Binder design review: NusG-like N-terminal domain-containing protein

The target is a NusG-like N-terminal domain-containing protein from Bacteroidales.

Target sequence: MGVDDAVGVPKKNWYVAIVNSRHEKTVGDKLQKINLESYVATQKEMRVWSNGRRKLIDRVVITGVVFVRCTETERRNIVKLPYINRFMVNRTADSGSLNRPVAVINDLEIARLKFMLGQTEHPVEINPTAFRVKDNVRVIRGSLRGLEGEIRENSDGTHTLVVSLSLLGGATVFIEPQDVEKIG

Starting minibinder sequence: QPVNYSDETARIRLGDTMAALDRAPRAGPPTAAQIRELKRQFTQISGNEKFKDIAEALIRYLD

Co-folded model of the target and the binder:
Amino acid sequence: MGVDDAVGVPKKNWYVAIVNSRHEKTVGDKLQKINLESYVATQKEMRVWSNGRRKLIDRVVITGVVFVRCTETERRNIVKLPYINRFMVNRTADSGSLNRPVAVINDLEIARLKFMLGQTEHPVEINPTAFRVKDNVRVIRGSLRGLEGEIRENSDGTHTLVVSLSLLGGATVFIEPQDVEKIG
Amino acid sequence: QPVNYSDETARIRLGDTMAALDRAPRAGPPTAAQIRELKRQFTQISGNEKFKDIAEALIRYLD
């Protein structure tokens, strides 16, 4: 990490910027205008209005969060901007550290989230407490085919696929058990 | 070389390639040949505009 920074090949990470609710898209746009890669987690959702008309909207799935891919130096500079409240820190319960490190999300985790959100068939919810050890499965059918996660049977008999987002908890969707296969 | 897949085909290919990426750790560390093949498949997928961003990020992840 530090050696690569010293030789002018700075490492970029995804950081989790905490912003005011309902300002996620605006902040994302502002960051892009200063040439920083940003991602606001949205999912297209078909809504039916009272008059029967259908409209496709972009629902913000993670309120108050904008992901920013940048170097640590860039992160320290942009945290000073008035529209960035802070960056999420890693909450390690058993850490002996007096300082919490800034949370880092890797490219694979962001890619998985984008893949899940890039369809309208399965609404995605983010659940901070949805990370428990369960059976690992792969989706073998439908718009989420190829996605891996943990399957959970709900009390009403329906099933939920849980994809871990590390420090964000889990992204969940309802899934039919015949559309998954056990792995591992 | 990027391929101009339809959105449906690109989604299927991306999901399958991501599944192949996830299986490599179970069989031990991926070989250089496996990494090259995964990158080739993501490069093909990057020809679809809807999934280009994801495919390019996964190529970076494999670097």

All structures and binding outcomes here are computed predictions, with no experimental measurement behind them.

1. The first candidate makes the replacement R11D in helix 1 of the starting design, the initial baseline. There, R11 rests against target F115 and S143 and hydrogen-bonds to the backbone of target G118 and S143. The candidate comes out far behind in the prediction and has no reliable bound pose, so the baseline stays. Aspartate probably fails because it has neither arginine's reach nor its hydrogen-bond donors.

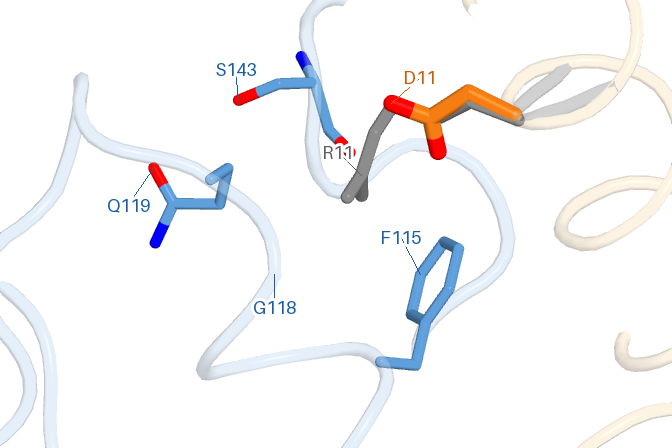
R11D overlaid on the baseline pose, with the old side chain in gray, the new one in orange, and target F115, G118, Q119 and S143 in blue. Each close-up shows one of several predicted models, with close polar atoms joined by dashes; the text counts only contacts that most of the models share.

2. L14Q+R23L changes helix 1, where L14 lies against target F115 and R23 touches the like-charged target R138. The pair is predicted to weaken binding greatly. The binder cannot be placed with confidence, leaving no new contacts to interpret. Putting a polar amide beside the F115 ring is a plausible cost, but the effects of the two replacements cannot be separated.

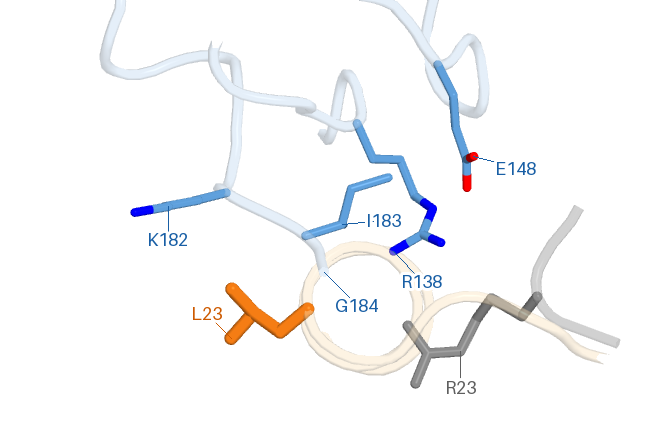
R23L overlaid on the baseline pose, with target R138, E148, K182, I183 and G184.

3. Y5W+P25K alters a loop tyrosine and a helix 1 proline, neither in steady contact with the target. This candidate ranks far higher and becomes the baseline. W5 still has no steady partner, while K25 reaches target L108. Binder R11 and F51 gain contact with target Q119, and R11 now hydrogen-bonds to the backbone of target G142 in place of G118. Removing proline may let helix 1 form more regularly and seat better, although neither replacement can be credited alone.

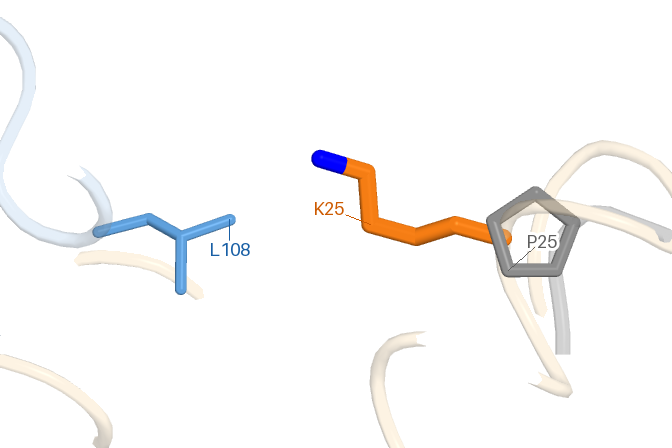
P25K with target L108.

4. In I12D+Y61V, the helix 1 isoleucine being replaced only grazes target R145, while the helix 3 tyrosine covers target N106, D107 and L108. The candidate scores far below the baseline. D12 forms a salt bridge with R145, and V61 keeps D107 and L108 but loses N106. Binder A19, I54 and L58 also lose contact with target G146, A111 and L108, respectively. The new charge pair apparently cannot offset the looser packing, which may follow from removing the aromatic ring.

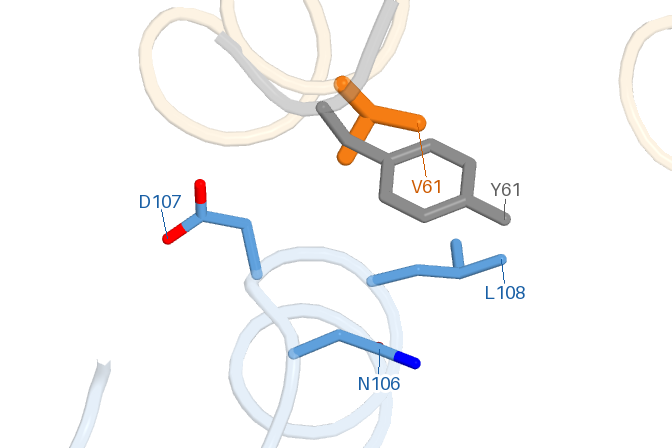
Y61V with target N106, D107 and L108.

5. Next is M18R+F51L. In the baseline, M18 of helix 1 contacts target F115, and F51 of helix 3 contacts target Q119. Together the replacements are expected to reduce affinity sharply, and no dependable pose emerges. Burying a charge beside F115 could be costly, as could shrinking the side chain at binder position 51, but this result does not distinguish them.

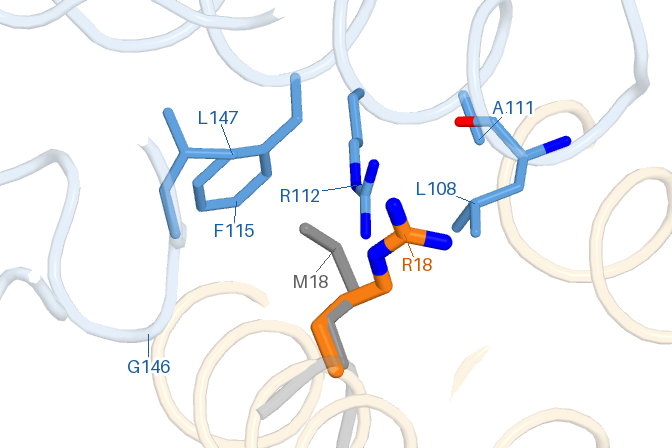
M18R overlaid on the baseline pose, with target L108, A111, R112, F115, G146 and L147.

6. D16S+D53E changes two aspartates. D16 in helix 1 forms a salt bridge with target R145, and D53 in helix 3 pairs with target K114 while sitting near the acidic target E37. The prediction puts this candidate far behind. S16 has no lasting target contact, E53 keeps the same charged neighbours, and binder R60 stops packing against target D107. Either the lost salt bridge or a poorer fit of the longer glutamate could be responsible.

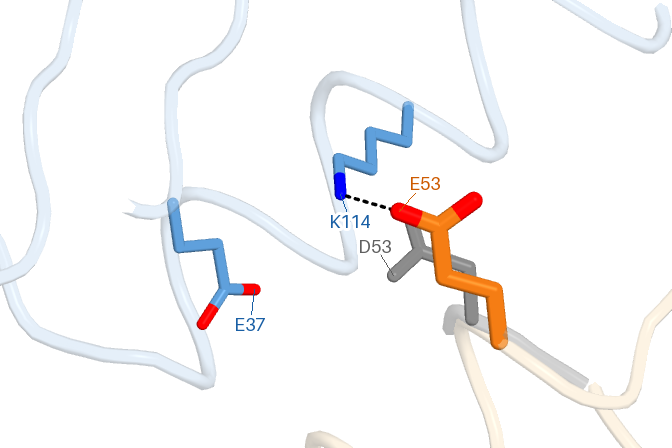
D53E with target E37 and K114.

7. A57I replaces a helix 3 alanine that only brushes target D107. It is predicted to strengthen binding and is carried forward with Y5W+P25K as the new baseline. I57 packs against target D107 and K114, while binder R60 gives up its packing on D107 and binder Y61 its contact with target N106. The larger nonpolar side chain probably fills space that alanine leaves open along the target helix, meeting the carbon portions of these charged residues.

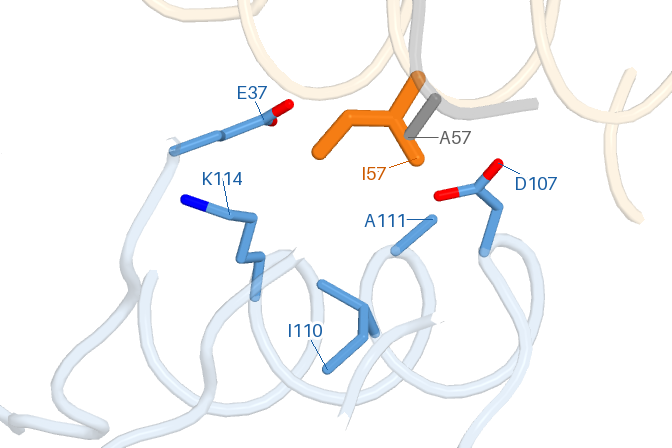
A57I with target E37, D107, I110, A111 and K114.

8. D16S now appears alone, changing the helix 1 aspartate paired with target R145. The candidate ranks about level with the baseline. S16 makes no steady target contact, so the salt bridge seems dispensable. This points to D53E, or its combination with D16S, as the problem in candidate 6, with the caveat that the baseline has since gained I57.

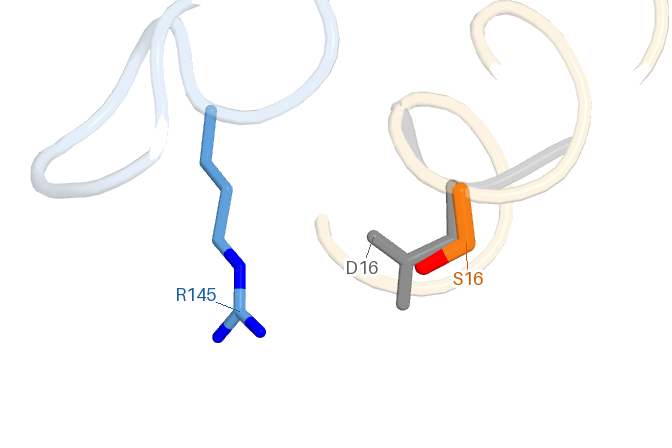
D16S with target R145.

9. F51L+I57Y acts on helix 3, where F51 meets target Q119 and I57 meets target D107 and K114. A large reduction in affinity is expected. L51 scarcely reaches Q119. Y57 hydrogen-bonds to target W14 and D107 and packs against them and target I110 and A111. Elsewhere, binder I12 gains target R145, but binder R11 and L58 lose target F115 and L108, respectively. The bulky tyrosine may win local contacts by displacing the rest of the interface, though F51L, also present in candidate 5, could be to blame.

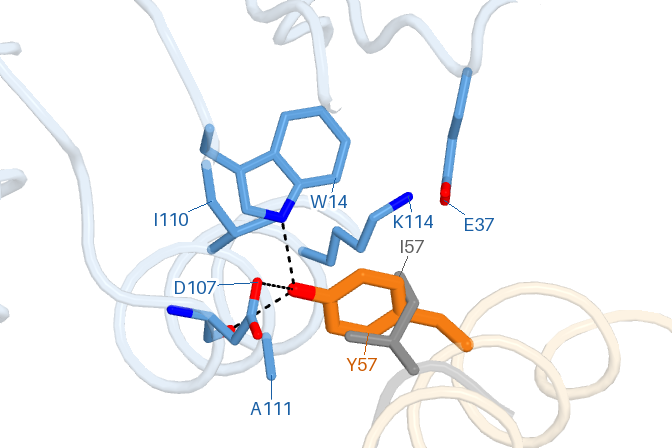
I57Y with target W14, E37, D107, I110, A111 and K114.

10. R11H+I57D involves helices 1 and 3. R11 touches target F115, Q119 and S143 and bonds to the target G142 backbone, while I57 lies on target D107 and K114. The candidate ranks far lower. H11 retains F115 and S143 and bonds to the S143 backbone instead. D57 touches target A111 and pairs with K114, but sits close to the acidic target E37 and D107. Binder D53 loses its own bridge to K114, and binder F51 loses Q119. Crowded negative charges and histidine's shorter reach may both contribute.

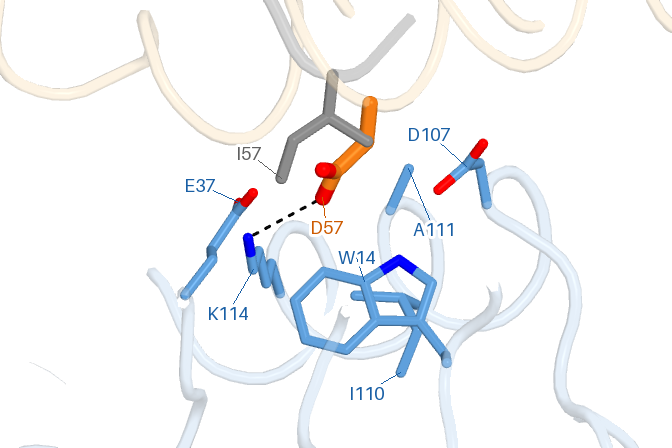
I57D with target W14, E37, D107, I110, A111 and K114.

11. A19V+K50N changes a helix 1 alanine resting on target G146 and a loop lysine in marginal contact with target G118 and Q119. Predicted binding is essentially unchanged, and the baseline stays. V19 touches target R138 as well as G146, while N50 has no steady partner. Binder F51 gains target F115, and binder M18 loses target R112. These shifts may cancel out or simply matter little.

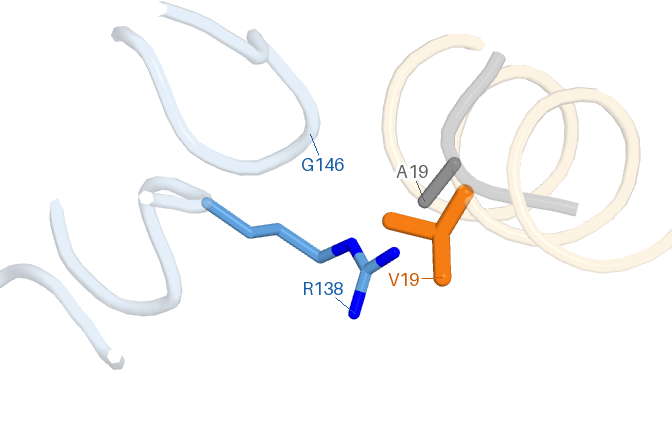
A19V with target R138 and G146.

12. R60K+Y61R changes neighbours in helix 3. R60 forms salt bridges with target E37 and D107 and lies against the like-charged target R69, and Y61 covers target D107 and L108. This pair scores far below the baseline. K60 keeps E37 and R69 but loses the D107 bridge, and R61 touches only D107. Binder I57 gains target W14, while binder M18 and K25 lose target R112 and L108, respectively. Lysine may be less able to span the acids, and arginine is probably a poorer cover for L108 than an aromatic ring.

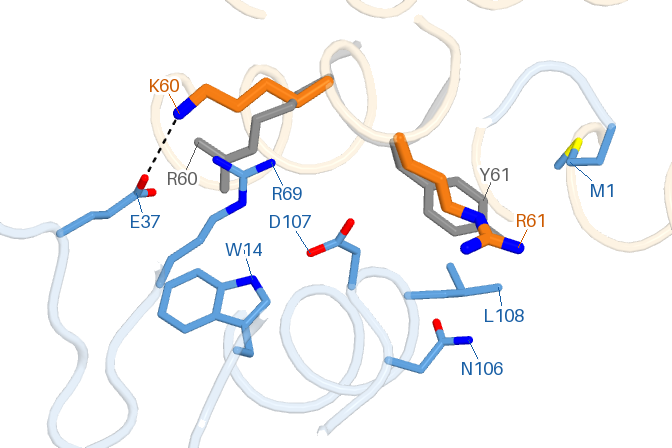
R60K+Y61R with target residues including E37, R69, N106, D107 and L108.

13. D16P replaces the helix 1 partner of target R145. It is predicted to weaken binding severely. P16 only skims target R145 and G146, and binder R11 loses its packing on target F115 and its bond to the target G142 backbone. Since serine gives up the same salt bridge without penalty, the likely cause is proline distorting the helix and shifting R11.

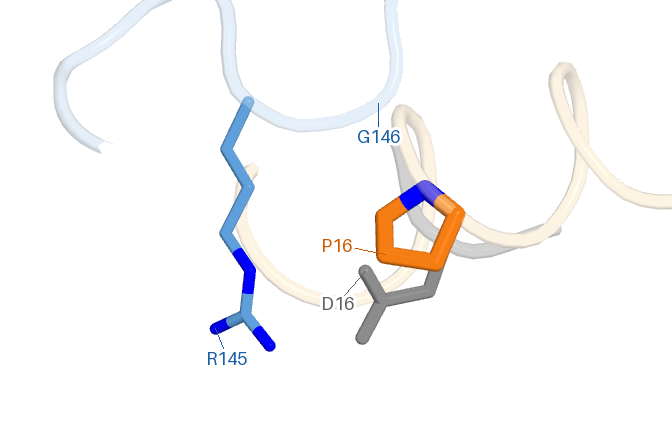
D16P with target R145 and G146.

14. L58V changes the helix 3 leucine that sits against target L108 and A111. The candidate comes out behind in the prediction. V58 keeps L108 but no longer reaches A111, while binder L21 gains target L108 and binder Y61 regains target N106. Valine is shorter and less suited to a helix, so it probably fills this nonpolar patch less well.

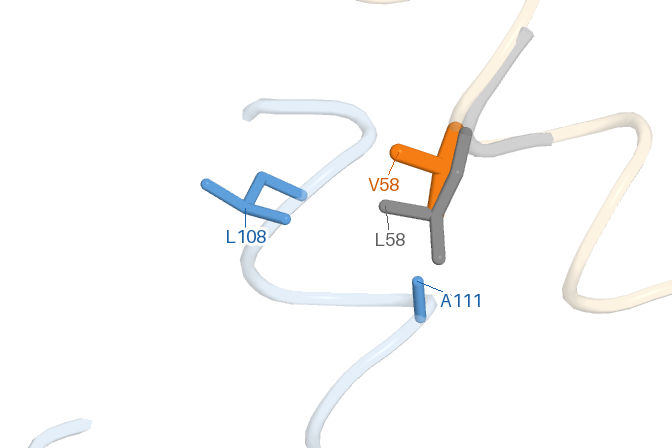
L58V with target L108 and A111.

15. R26Y replaces a helix 1 arginine that pairs with target E148, touches target I183 and lies near the positive target R138. The candidate scores about the same as the baseline and is not carried forward. Y26 has no steady target contact, and binder K25 loses target L108. These contacts seem to add little overall, perhaps because repulsion from R138 offsets the attraction to E148.

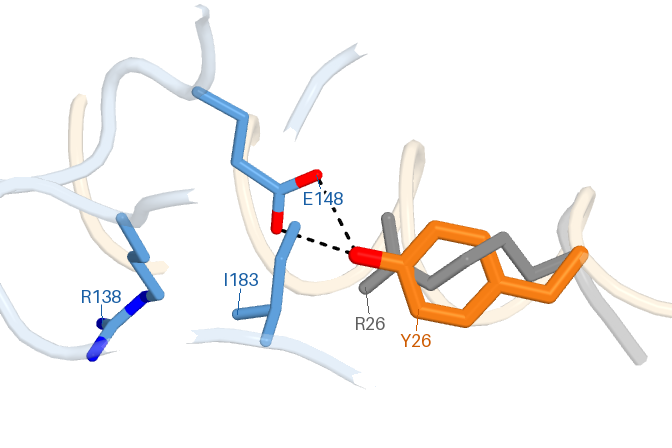
R26Y with target R138, E148 and I183.

16. L14A+L58V changes the helix 1 leucine on target F115 and the helix 3 leucine on target L108 and A111. The prediction places it far behind the baseline. A14 still touches F115, but V58 hardly reaches its partners, and binder I54 loses A111. Binder L21 takes over from K25 on L108, K25 approaches the like-charged target R112, and binder F51 gains F115. The drop exceeds that of L58V alone, suggesting that leucine's bulk at position 14 matters too.

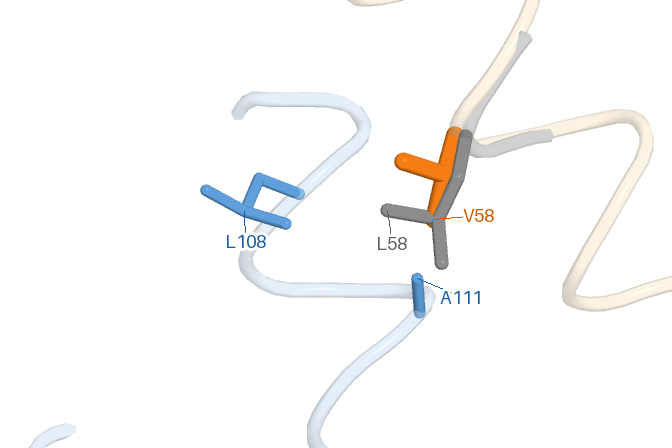
L58V, as part of L14A+L58V, with target L108 and A111.

17. D16E lengthens the helix 1 acid that forms a salt bridge with target R145. Expected affinity is about the same, and the baseline is retained. E16 makes only glancing contact with R145, which again suggests that this charge pair contributes little.

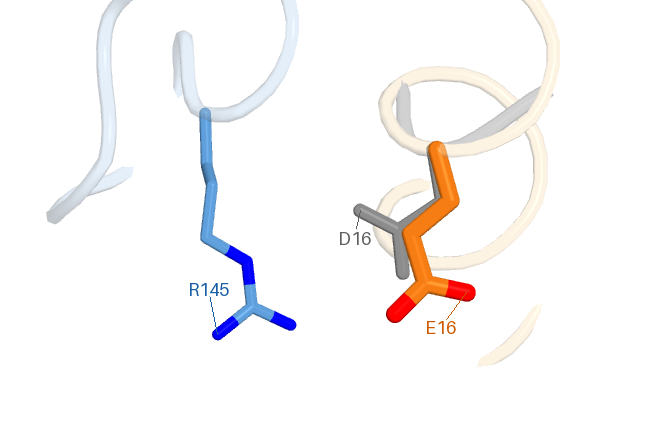
D16E with target R145.

The best design overall is candidate 7, which carries Y5W+P25K+A57I. It ranks far higher than the starting design, and its interface is predicted with confidence.

Final sequence: QPVNWSDETARIRLGDTMAALDRAKRAGPPTAAQIRELKRQFTQISGNEKFKDIAEILIRYLD

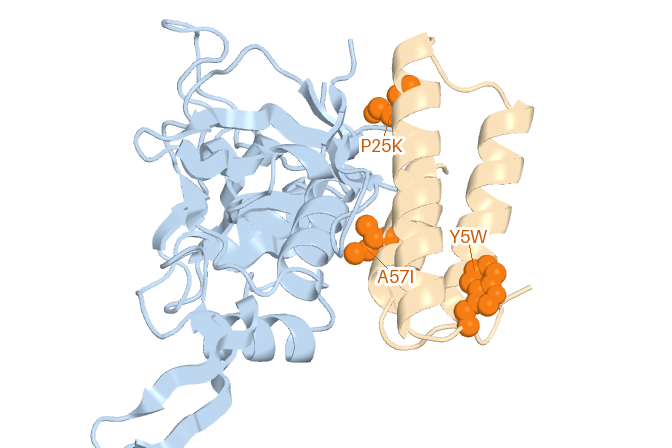
The final complex, with the target in pale blue, the binder in pale orange and the side chains that differ from the start as orange spheres.

The predictions favor a binder whose helices 1 and 3 cover the target helix running from D107 to Q119 with well-fitted nonpolar side chains. Binder L14, M18 and I54 gather around target F115, binder L58 spans target L108 and A111, and the aromatic binder residues F51 and Y61 meet either end of that helix. The clearest evidence, from single replacements, supports isoleucine over alanine at position 57 and leucine over valine at 58. W5 and K25 are favored as a pair, possibly because helix 1 loses a proline.

Among the binder's polar positions, the predictions favor a long hydrogen-bond donor at 11, where arginine reaches the target loop at G142 and S143. They also lean toward aspartate at 53, facing target K114, and arginine at 60, between target E37 and D107. Those two preferences, like the ones at 14, 18, 51 and 61, rest on combined replacements. Positions 16, 19, 26 and 50 tolerate some change, and the salt bridges from 16 and 26 appear optional.

The predictions argue against aspartate at 11, proline at 16 and smaller side chains in place of the interface leucines. Less certainly, they also argue against polar or charged replacements at 14 and 18, glutamate at 53, tyrosine or aspartate at 57, and removing the aromatic rings at 51 and 61.